The target is a MerR family transcriptional regulator from Commensalibacter.

Target sequence: MMTFEMFCLNLPEVTSAEIKIWIENQWLRPQEKDGNYLFQEIDEARVHLIIELRDDLGITEDAMSVVLNLLDQLYTTRRQMKYLCEVIATDHYPDTQQKLRHMMTQQVIVDL

Starting nanobody (VHH), numbered sequentially along the chain: QWQLVESGGGLVQAGGSLRLSCTASGRSIILDAMGWYRQTAGNEREWVAYIYLFGRTNYADSVKGRFTISRDNAKNTVYLQMNSLKPEDTAVYYCAALAVFGFYGDGGDLVDSWGQGTPVTVSS

Predicted structure:
């Protein structure tokens, strides 16, 4: 867990003012304790991804919230699917497991 | 179920080079940030390098200038080129997919998925 000052020192590519704006926009959501932000390694990695989207892909500030929201929804869905598969793998209802595996293999769409 | 499979580890003399590969199956890596970690006996895994969606990289200080992480999305593969190897680079190397999205809704850890590991030994 890092304080705001330590977090900004580790990230010379961004200013403290930018980090505050990203928190206001909910692009970063660090933990709060006793009225202070606490940052973890995942927050640092998130900053690097936002920089990549902005500077390398040219994602505008107007679009950034939409892009991050879509990516967050995708990852949430992936985790929910992983959890569901784990629950089913420990389930004593083998017909359900077979049916779900069959459904999952049918949904591969290759289109370009 | 998607999987990460590392290869390319082995025994090498100090000053030598190795190239590690991590091939993913079950889904494309195009929307995943990827990384390499390493672990010595009795210690926690430490990060080595990250590569983000479109090629930006970040390295641990101990490997900067010697290691290069890269990705080939068409082959669904991430690489770690290790040059100027030192005995202290001896470790089991793990490929990792980073959960940098979605954690604000789920409270998840930084690493979503690990490979099985590939051992690297650097002799003096």
């Amino acid at each position: 867990m890092m304080t705001f000052e330590m977090f900004c020192l580790n990230l010379p590519e961004v200013t403290s003012a930018e980090i505050k704006i990203w928190i206001e926009n909910q692009w970063l959501r660090p933990q709060e304790k006793d009225g202070n932000y606490l940052f973890q390694e995942i927050d640092e990695a998130r900053v690097h991804l936002i920089i990549e989207l902005r500077d390398d892909l040219g994602i505008t500030e107007d679009a950034m919230s939409v892009v991050l929201n879509l990516l967050d929804q995708l990852y949430t869905t992936r985790r929910q699917m992983k959890y569901l598969c784990e629950v089913i793998a420990t389930d004593h209802y083998p017909d359900t497991q077979q049916k779900l595996r069959h459904m999952m293999t049918q949904q591969v769409i290759v289109d370009l | 179920q998607w999987q990460l499979v590392e290869s390319g580890g082995g025994l090498v003399q100090a000053g030598g080079s190795l190239r590690l590969s991590c091939t993913a199956s079950g889904r494309s890596i195009i929307l995943d940030a990827m990384g390499w970690y390493r672990q010595t006996a009795g210690n926690e895994r430490e990060w080595v390098a990250y590569i983000y969606l479109f090629g930006r990289t970040n390295y641990a200080d101990s490997v900067k200038g010697r290691f290069t992480i890269s990705r080939d999305n068409a082959k669904n593969t991430v690489y770690l080129q290790m040059n100027s190897l030192k005995p202290e680079d001896t470790a089991v190397y793990y490929c990792a997919a980073l959960a940098v999205f979605g954690f604000y809704g789920d409270g998840g850890d930084l690493v979503d998925s690990w490979g099985q590991g590939t051992p690297v030994t650097v002799s003096s």

All structures and binding effects described here are computed predictions, and none is an experimental measurement.

## Variant 1: F101I and F103Y

For the binder in complex with the target, F101I with F103Y is predicted to be roughly affinity-neutral, so the starting design remains the running best. In CDR3, Ile101 keeps the phenylalanine's contacts with target Leu49, Leu71 and Tyr75, loses Asp72 and adds a backbone hydrogen bond to Arg46. Binder Phe103 rests on target Ile42 and Arg46, whereas Tyr103 only grazes Thr76 and Arg79. The gains and losses may offset each other.

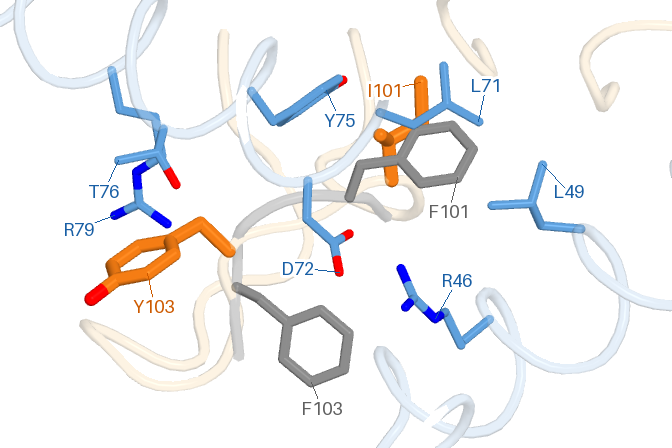
F101I and F103Y, with old side chains in gray, new ones in orange and target residues, including Leu49, Tyr75 and Arg79, in blue. Each close-up shows one of several predicted models, with close polar atoms joined by dashes; the text follows the consensus of the predictions, so the two can differ.

## Variant 2: N58Y

Predicted binding strength for the N58Y variant is higher than for the running best, and it is carried forward. In CDR2, Asn58 hydrogen-bonds to target His48. Tyrosine keeps that bond and also lays its ring against the histidine, which probably explains the gain. Nearby, binder Tyr52 gains a hydrogen bond to the backbone of target Ala45, while binder Tyr50 loses its bond to target Glu41.

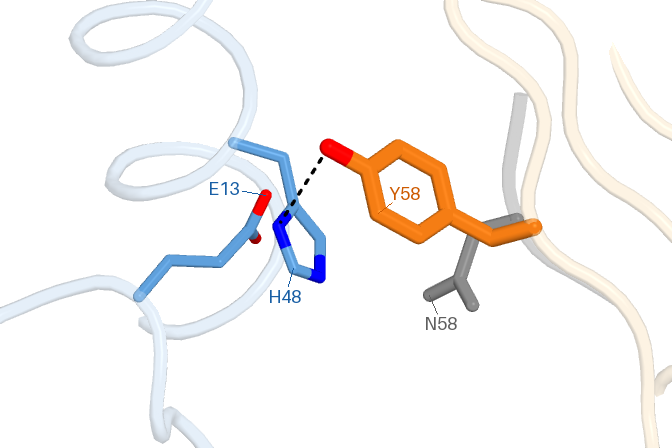
N58Y beside target Glu13 and His48.

## Variant 3: G102L

G102L leaves the nanobody an about equally good binder in the model and is not kept. Like glycine, leucine at this CDR3 position makes a backbone hydrogen bond to target Asp72, and its side chain also reaches target Arg29. There seems to be room for bulk here, but little reward for it.

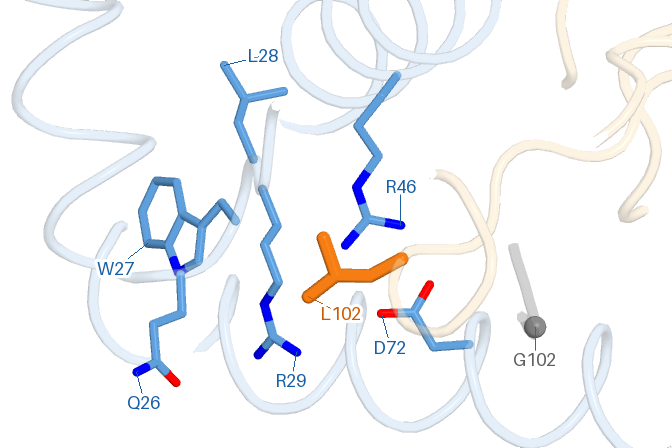
G102L near target Arg29, Arg46 and Asp72, with the old binder laid onto the new pose.

## Variant 4: A99N and F101E

Introducing A99N and F101E is expected to raise binding greatly, and the pair joins N58Y in the running best. In CDR3, Asn99 settles against target Ile42, which alanine hardly reaches. Glu101 gives up the phenylalanine's contacts with target Leu49 and Leu71, stays against Tyr75 and forms a salt bridge with Arg79. Binder Val100 also gains contact with target Tyr75. Both the closer fit and the charge pairing plausibly help, but this variant cannot separate them.

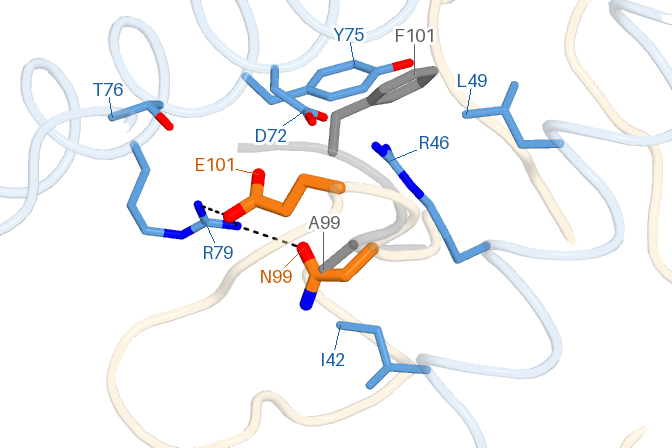
A99N and F101E among target Ile42, Leu49, Tyr75 and Arg79.

## Variant 5: D32L and N99S

In the modelled complex, D32L with N99S is a strongly affinity-reducing change, and neither is kept. In CDR1, Leu32 trades the aspartate's salt bridge to target Arg78 for contact with Tyr75, and binder Arg27 also comes away from Arg78. Ser99 only brushes target Ile42, where asparagine fits closely. A new salt bridge from binder Asp106 to target Arg79 does not compensate. Either substitution could account for the loss.

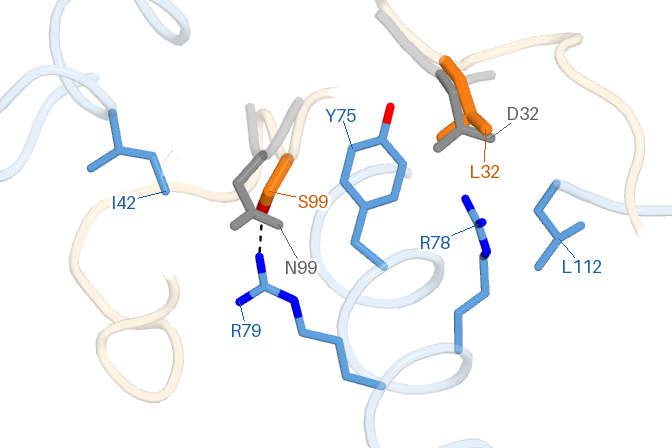
D32L and N99S with target Ile42, Tyr75, Arg78 and Arg79.

## Variant 6: L53K

Computed binding strength for the L53K variant is far lower than for the running best, which stands. Like leucine, lysine at this CDR2 position touches target Leu49 and makes a backbone hydrogen bond to Glu52, but the pose shifts. Binder Tyr52 and Val100 lose target Leu49, and binder Leu31 loses target Leu71, although CDR3 picks up other contacts. A charge beside this hydrophobic patch probably unsettles the packing around it.

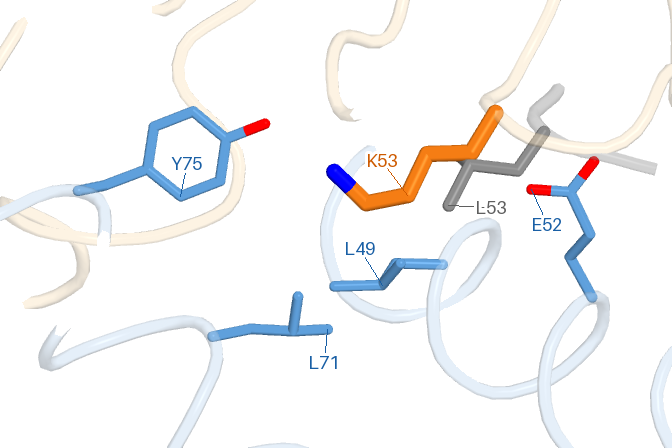
L53K near target Leu49, Glu52, Leu71 and Tyr75.

## Variant 7: N99G

N99G is predicted to leave the nanobody a much weaker binder and is dropped. Glycine has no side chain to replace the asparagine's contact with target Ile42. Binder Glu101 also loses its salt bridge to target Arg79, and binder Leu31 its contact with target Leu71. This suggests that Asn99 helps hold CDR3 in position.

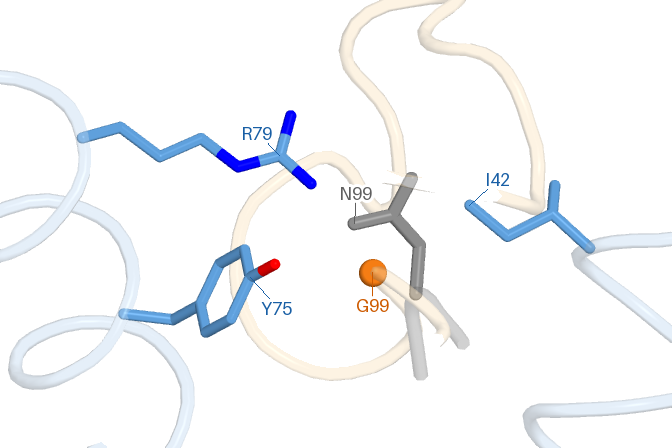
N99G with target Ile42, Tyr75 and Arg79.

## Variant 8: D109K

Introducing D109K is predicted to raise binding to the target, and this variant becomes the running best. Aspartate and lysine alike only skim target Ile42, so direct contacts at this CDR3 position do not explain the gain. Elsewhere, binder Phe54 gains contact with target Leu53, and binder Glu101 adds a backbone hydrogen bond to target Arg46 while nearing the like-charged Asp72. Binder Leu31 and Phe103 lose target Leu71 and Arg29, respectively. The acidic residues around target Ile42 may favor a more positive loop.

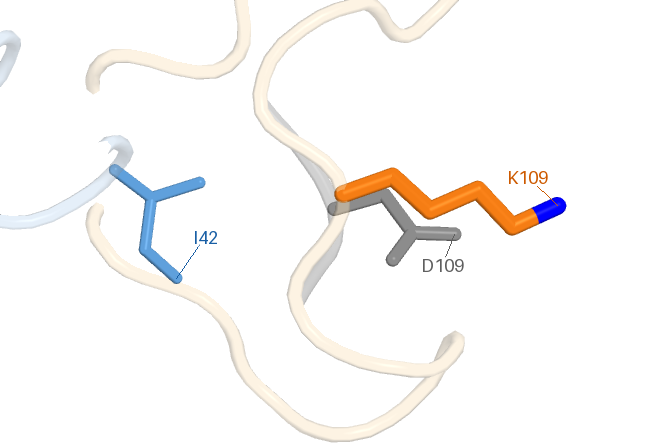
D109K beside target Ile42.

## Variant 9: R27N and Y58K

R27N with Y58K is modelled as a strongly affinity-reducing change and is not carried forward. In CDR1, Arg27 lies against target Arg78 despite their like charges, while Asn27 makes no lasting contact. In CDR2, Lys58 abandons target His48 for a salt bridge with Glu44, and binder Tyr52 loses its hold on target Ala45 and Leu49. The new charge pairing may be a poor exchange for aromatic packing, though the cost cannot be assigned to either substitution.

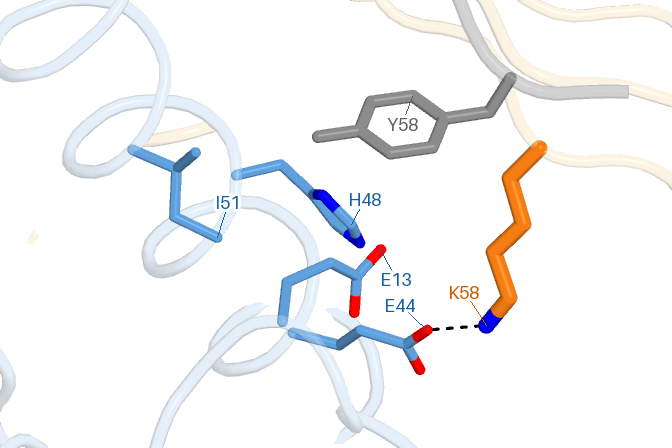
Y58K with target Glu13, Glu44, His48 and Ile51.

## Variant 10: I29F

Predicted binding strength for the I29F variant seems level with the running best, which stays unchanged. Neither side chain at this CDR1 position makes steady contact with the target, so the ring presumably has nothing to engage. Binder Val100 loses contact with target Ala45 at no evident cost.

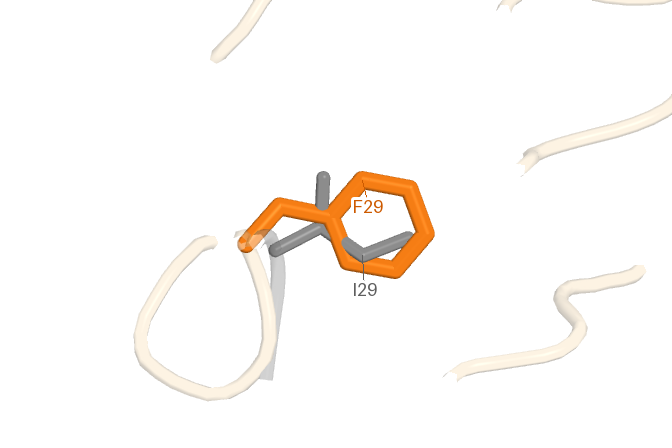
I29F, with no target residue close enough to be drawn.

## Variant 11: E101Y

E101Y leaves the nanobody a much weaker binder in the model, so Glu101 stays. Tyrosine reaches target Leu49 and Leu71, as the original phenylalanine does, but forfeits the salt bridge to Arg79 and a backbone hydrogen bond to Arg29. Binder Leu31 also loses its contact with target Leu74 and its backbone bond to Tyr75. Although binder Asp106 takes up target Arg79, an acid at position 101 appears more valuable in this loop than extra hydrophobic contact.

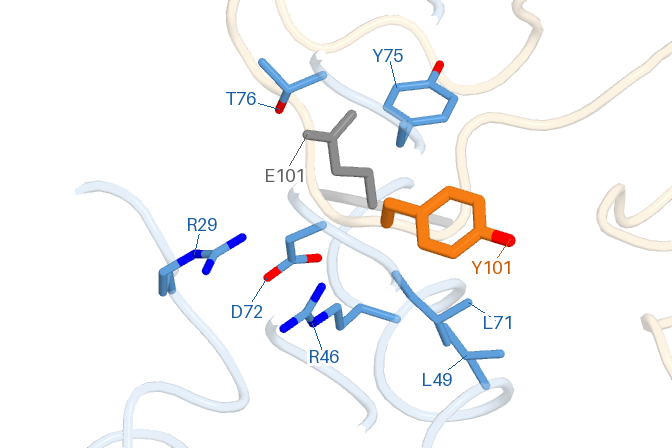
E101Y among target Arg29, Arg46, Leu49, Leu71 and Tyr75.

## Variant 12: G108E

Introducing G108E is expected to lower binding to the target, and it is not kept. Either residue at this CDR3 position only grazes target Gln40 and Ile42, so local contacts give no clear reason. Farther away, binder Phe54 and Arg56 lose packing against target Leu53 and Asp56, respectively. The loop may need glycine's flexibility, or added negative charge may be unwelcome here.

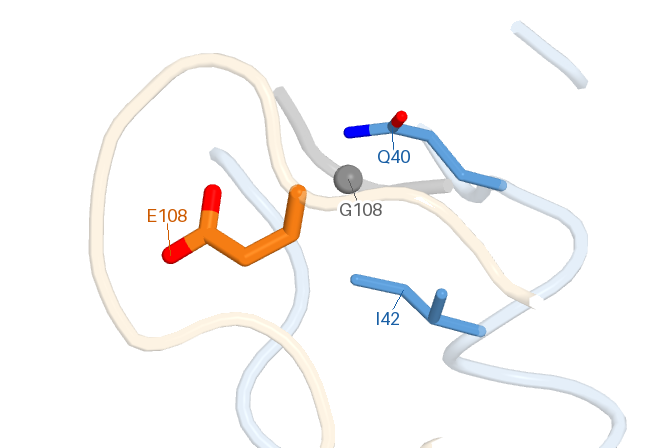
G108E near target Gln40 and Ile42.

## Variant 13: N99S

In the predicted complex, N99S alone is a strongly affinity-reducing change, so Asn99 stays. Serine loses target Ile42 and scarcely reaches Ala45. Binder Val100 loses target Ala45, and binder Glu101 its backbone bond to target Arg46. A shorter polar side chain apparently cannot support the loop as asparagine does. N99S could therefore explain the loss in variant 5, leaving the effect of D32L unresolved.

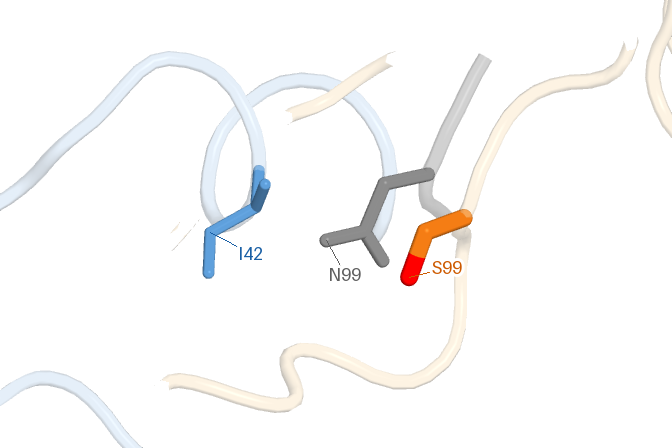
N99S beside target Ile42.

## Variant 14: D106S

Modelled binding strength for the D106S variant is about level with the running best, which stands. In CDR3, Asp106 has only a marginal contact with target Arg79, and serine an equally marginal one with Ile42. Other contacts come and go around CDR2 and CDR3. With binder Glu101 already paired to that arginine, the aspartate seems dispensable.

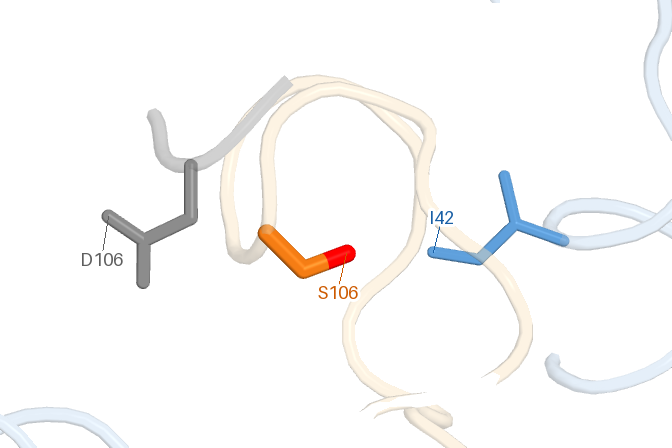
D106S near target Ile42, with the old binder laid onto the new pose.

## Variant 15: Y58W

Y58W is predicted to leave the nanobody an about equally good binder, and Tyr58 is retained. Tryptophan loses the hydrogen bond to target His48 but still lies against it and extends to Glu13, which loses its salt bridge with binder Arg56. Since both aromatics fare similarly and tyrosine outperforms asparagine, ring contact with the histidine is probably what counts.

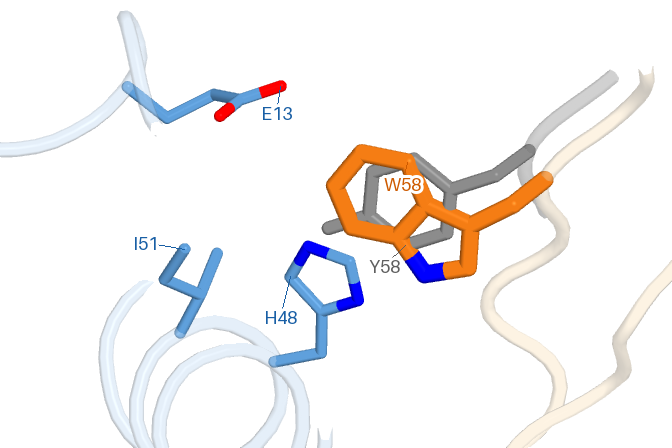
Y58W with target Glu13, His48 and Ile51.

## Variant 16: L31D

Introducing L31D is predicted to lower binding sharply, and it is dropped. In CDR1, Leu31 nestles against target Leu74 and Tyr75 and makes a backbone hydrogen bond to the latter. Aspartate keeps Leu74 and gains a salt bridge to target Arg78, but loses its hold on Tyr75. This patch appears to favor a nonpolar side chain even with a complementary charge in reach.

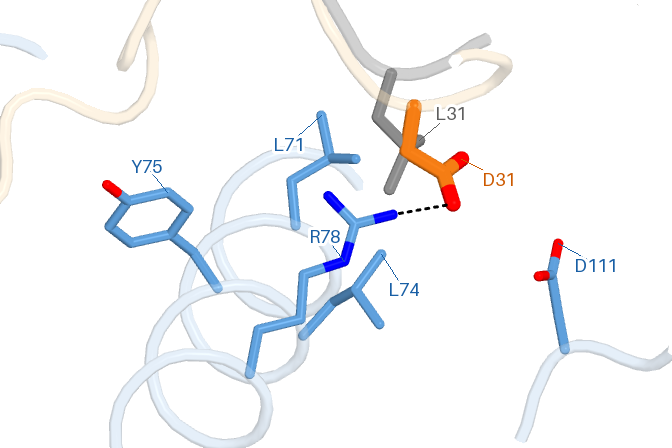
L31D among target Leu71, Leu74, Tyr75 and Arg78.

## Variant 17: F103P

For the binder in the computed complex, F103P is an affinity-reducing change and is not kept. In CDR3, Phe103 leans on target Arg79, whereas proline only brushes Arg29 and Asp72. Binder Glu101 also loses its backbone bond to target Arg46. Both the missing ring and proline's constrained backbone could contribute.

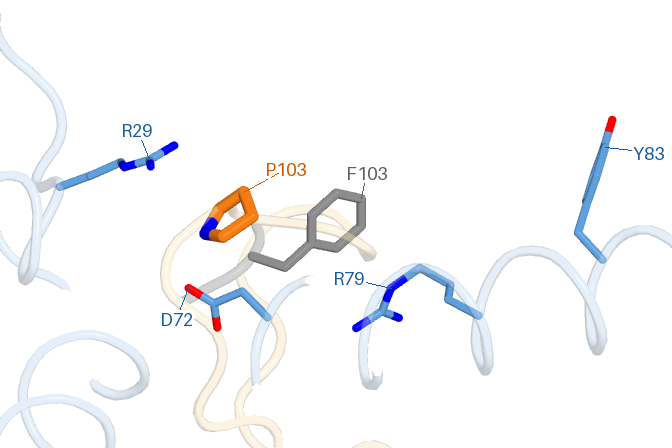
F103P near target Arg29, Asp72 and Arg79.

## Variant 18: N99E and G102Y

Predicted binding strength for N99E with G102Y is far lower than for the running best, so neither is kept. Binder Glu99 leaves target Ile42 for a salt bridge with Arg79. Where binder Gly102 hardly meets the target, tyrosine contacts Leu28, Arg29, Ile42, Asp43 and Arg46, hydrogen-bonding to Asp43 and the Arg29 backbone. Yet binder Val100 loses target Ala45, and binder Glu101 its backbone bond to target Arg46. The new contacts may come at the expense of the loop's fit, though neither substitution is isolated.

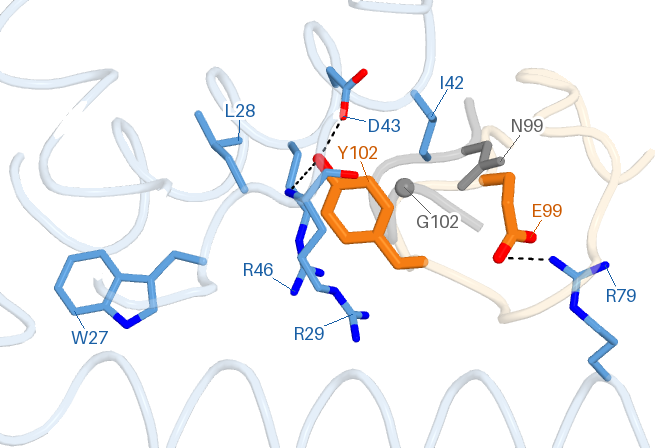
N99E and G102Y among target Arg29, Ile42, Asp43, Arg46 and Arg79.

## Variant 19: N99A

N99A is expected to leave the nanobody a much weaker binder, and the running best stands. Alanine, the starting residue, touches target Tyr75 instead of Ile42. Binder Glu101 loses its backbone bond to target Arg46, and binder Phe103 comes away from target Arg79. This reversal indicates that Asn99 matters in its own right when Glu101 is present.

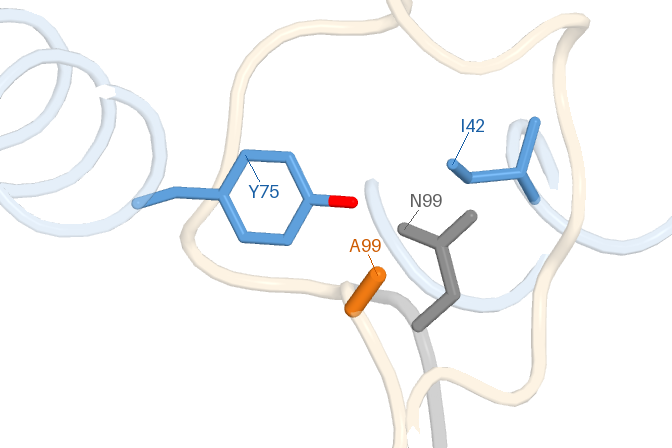
N99A with target Ile42 and Tyr75.

## The overall best design

The best design is variant 8, which carries N58Y, A99N, F101E and D109K. It is predicted to bind far better than the start, and its interface is modelled with confidence.

Final sequence: QWQLVESGGGLVQAGGSLRLSCTASGRSIILDAMGWYRQTAGNEREWVAYIYLFGRTYYADSVKGRFTISRDNAKNTVYLQMNSLKPEDTAVYYCAALNVEGFYGDGGKLVDSWGQGTPVTVSS

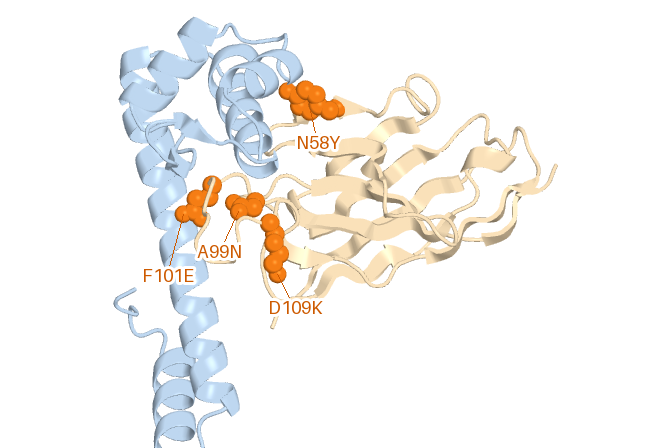
The whole final complex, with the target in pale blue, the binder in pale orange and the side chains that differ from the start as orange spheres.

## What this target wants from a binder

In CDR3, the predictions favor Asn99 against target Ile42 and Glu101 paired with target Arg79. Glycine, serine or alanine at 99 is very costly, as is tyrosine at 101. Around them, binder Val100 covers target Ala45, Leu49 and Tyr75, and binder Tyr104 hydrogen-bonds to target Asp43. Phenylalanine is preferred to proline at 103. Lysine is favored over aspartate at 109 and glycine over glutamate at 108, which suggests keeping acids out of those positions.

In CDR2, the predictions favor tyrosine or tryptophan at 58 against target His48, and leucine over lysine at 53 beside target Leu49. The backbone of binder residues 53 to 56 holds target Glu52, while binder Arg56 pairs with target Glu13 and Asp56. In CDR1, they favor hydrophobic Leu31 against target Leu74 and Tyr75. Binder Asp32 pairs with target Arg78, though its separate value is untested.

Binder positions 29, 102 and 106 tolerate phenylalanine, leucine and serine, respectively, without predicted benefit. The main things to avoid are charges at the hydrophobic contacts of binder positions 31 and 53, and new salt bridges or bulk gained at the expense of the fit around target Ile42, His48 and Tyr75.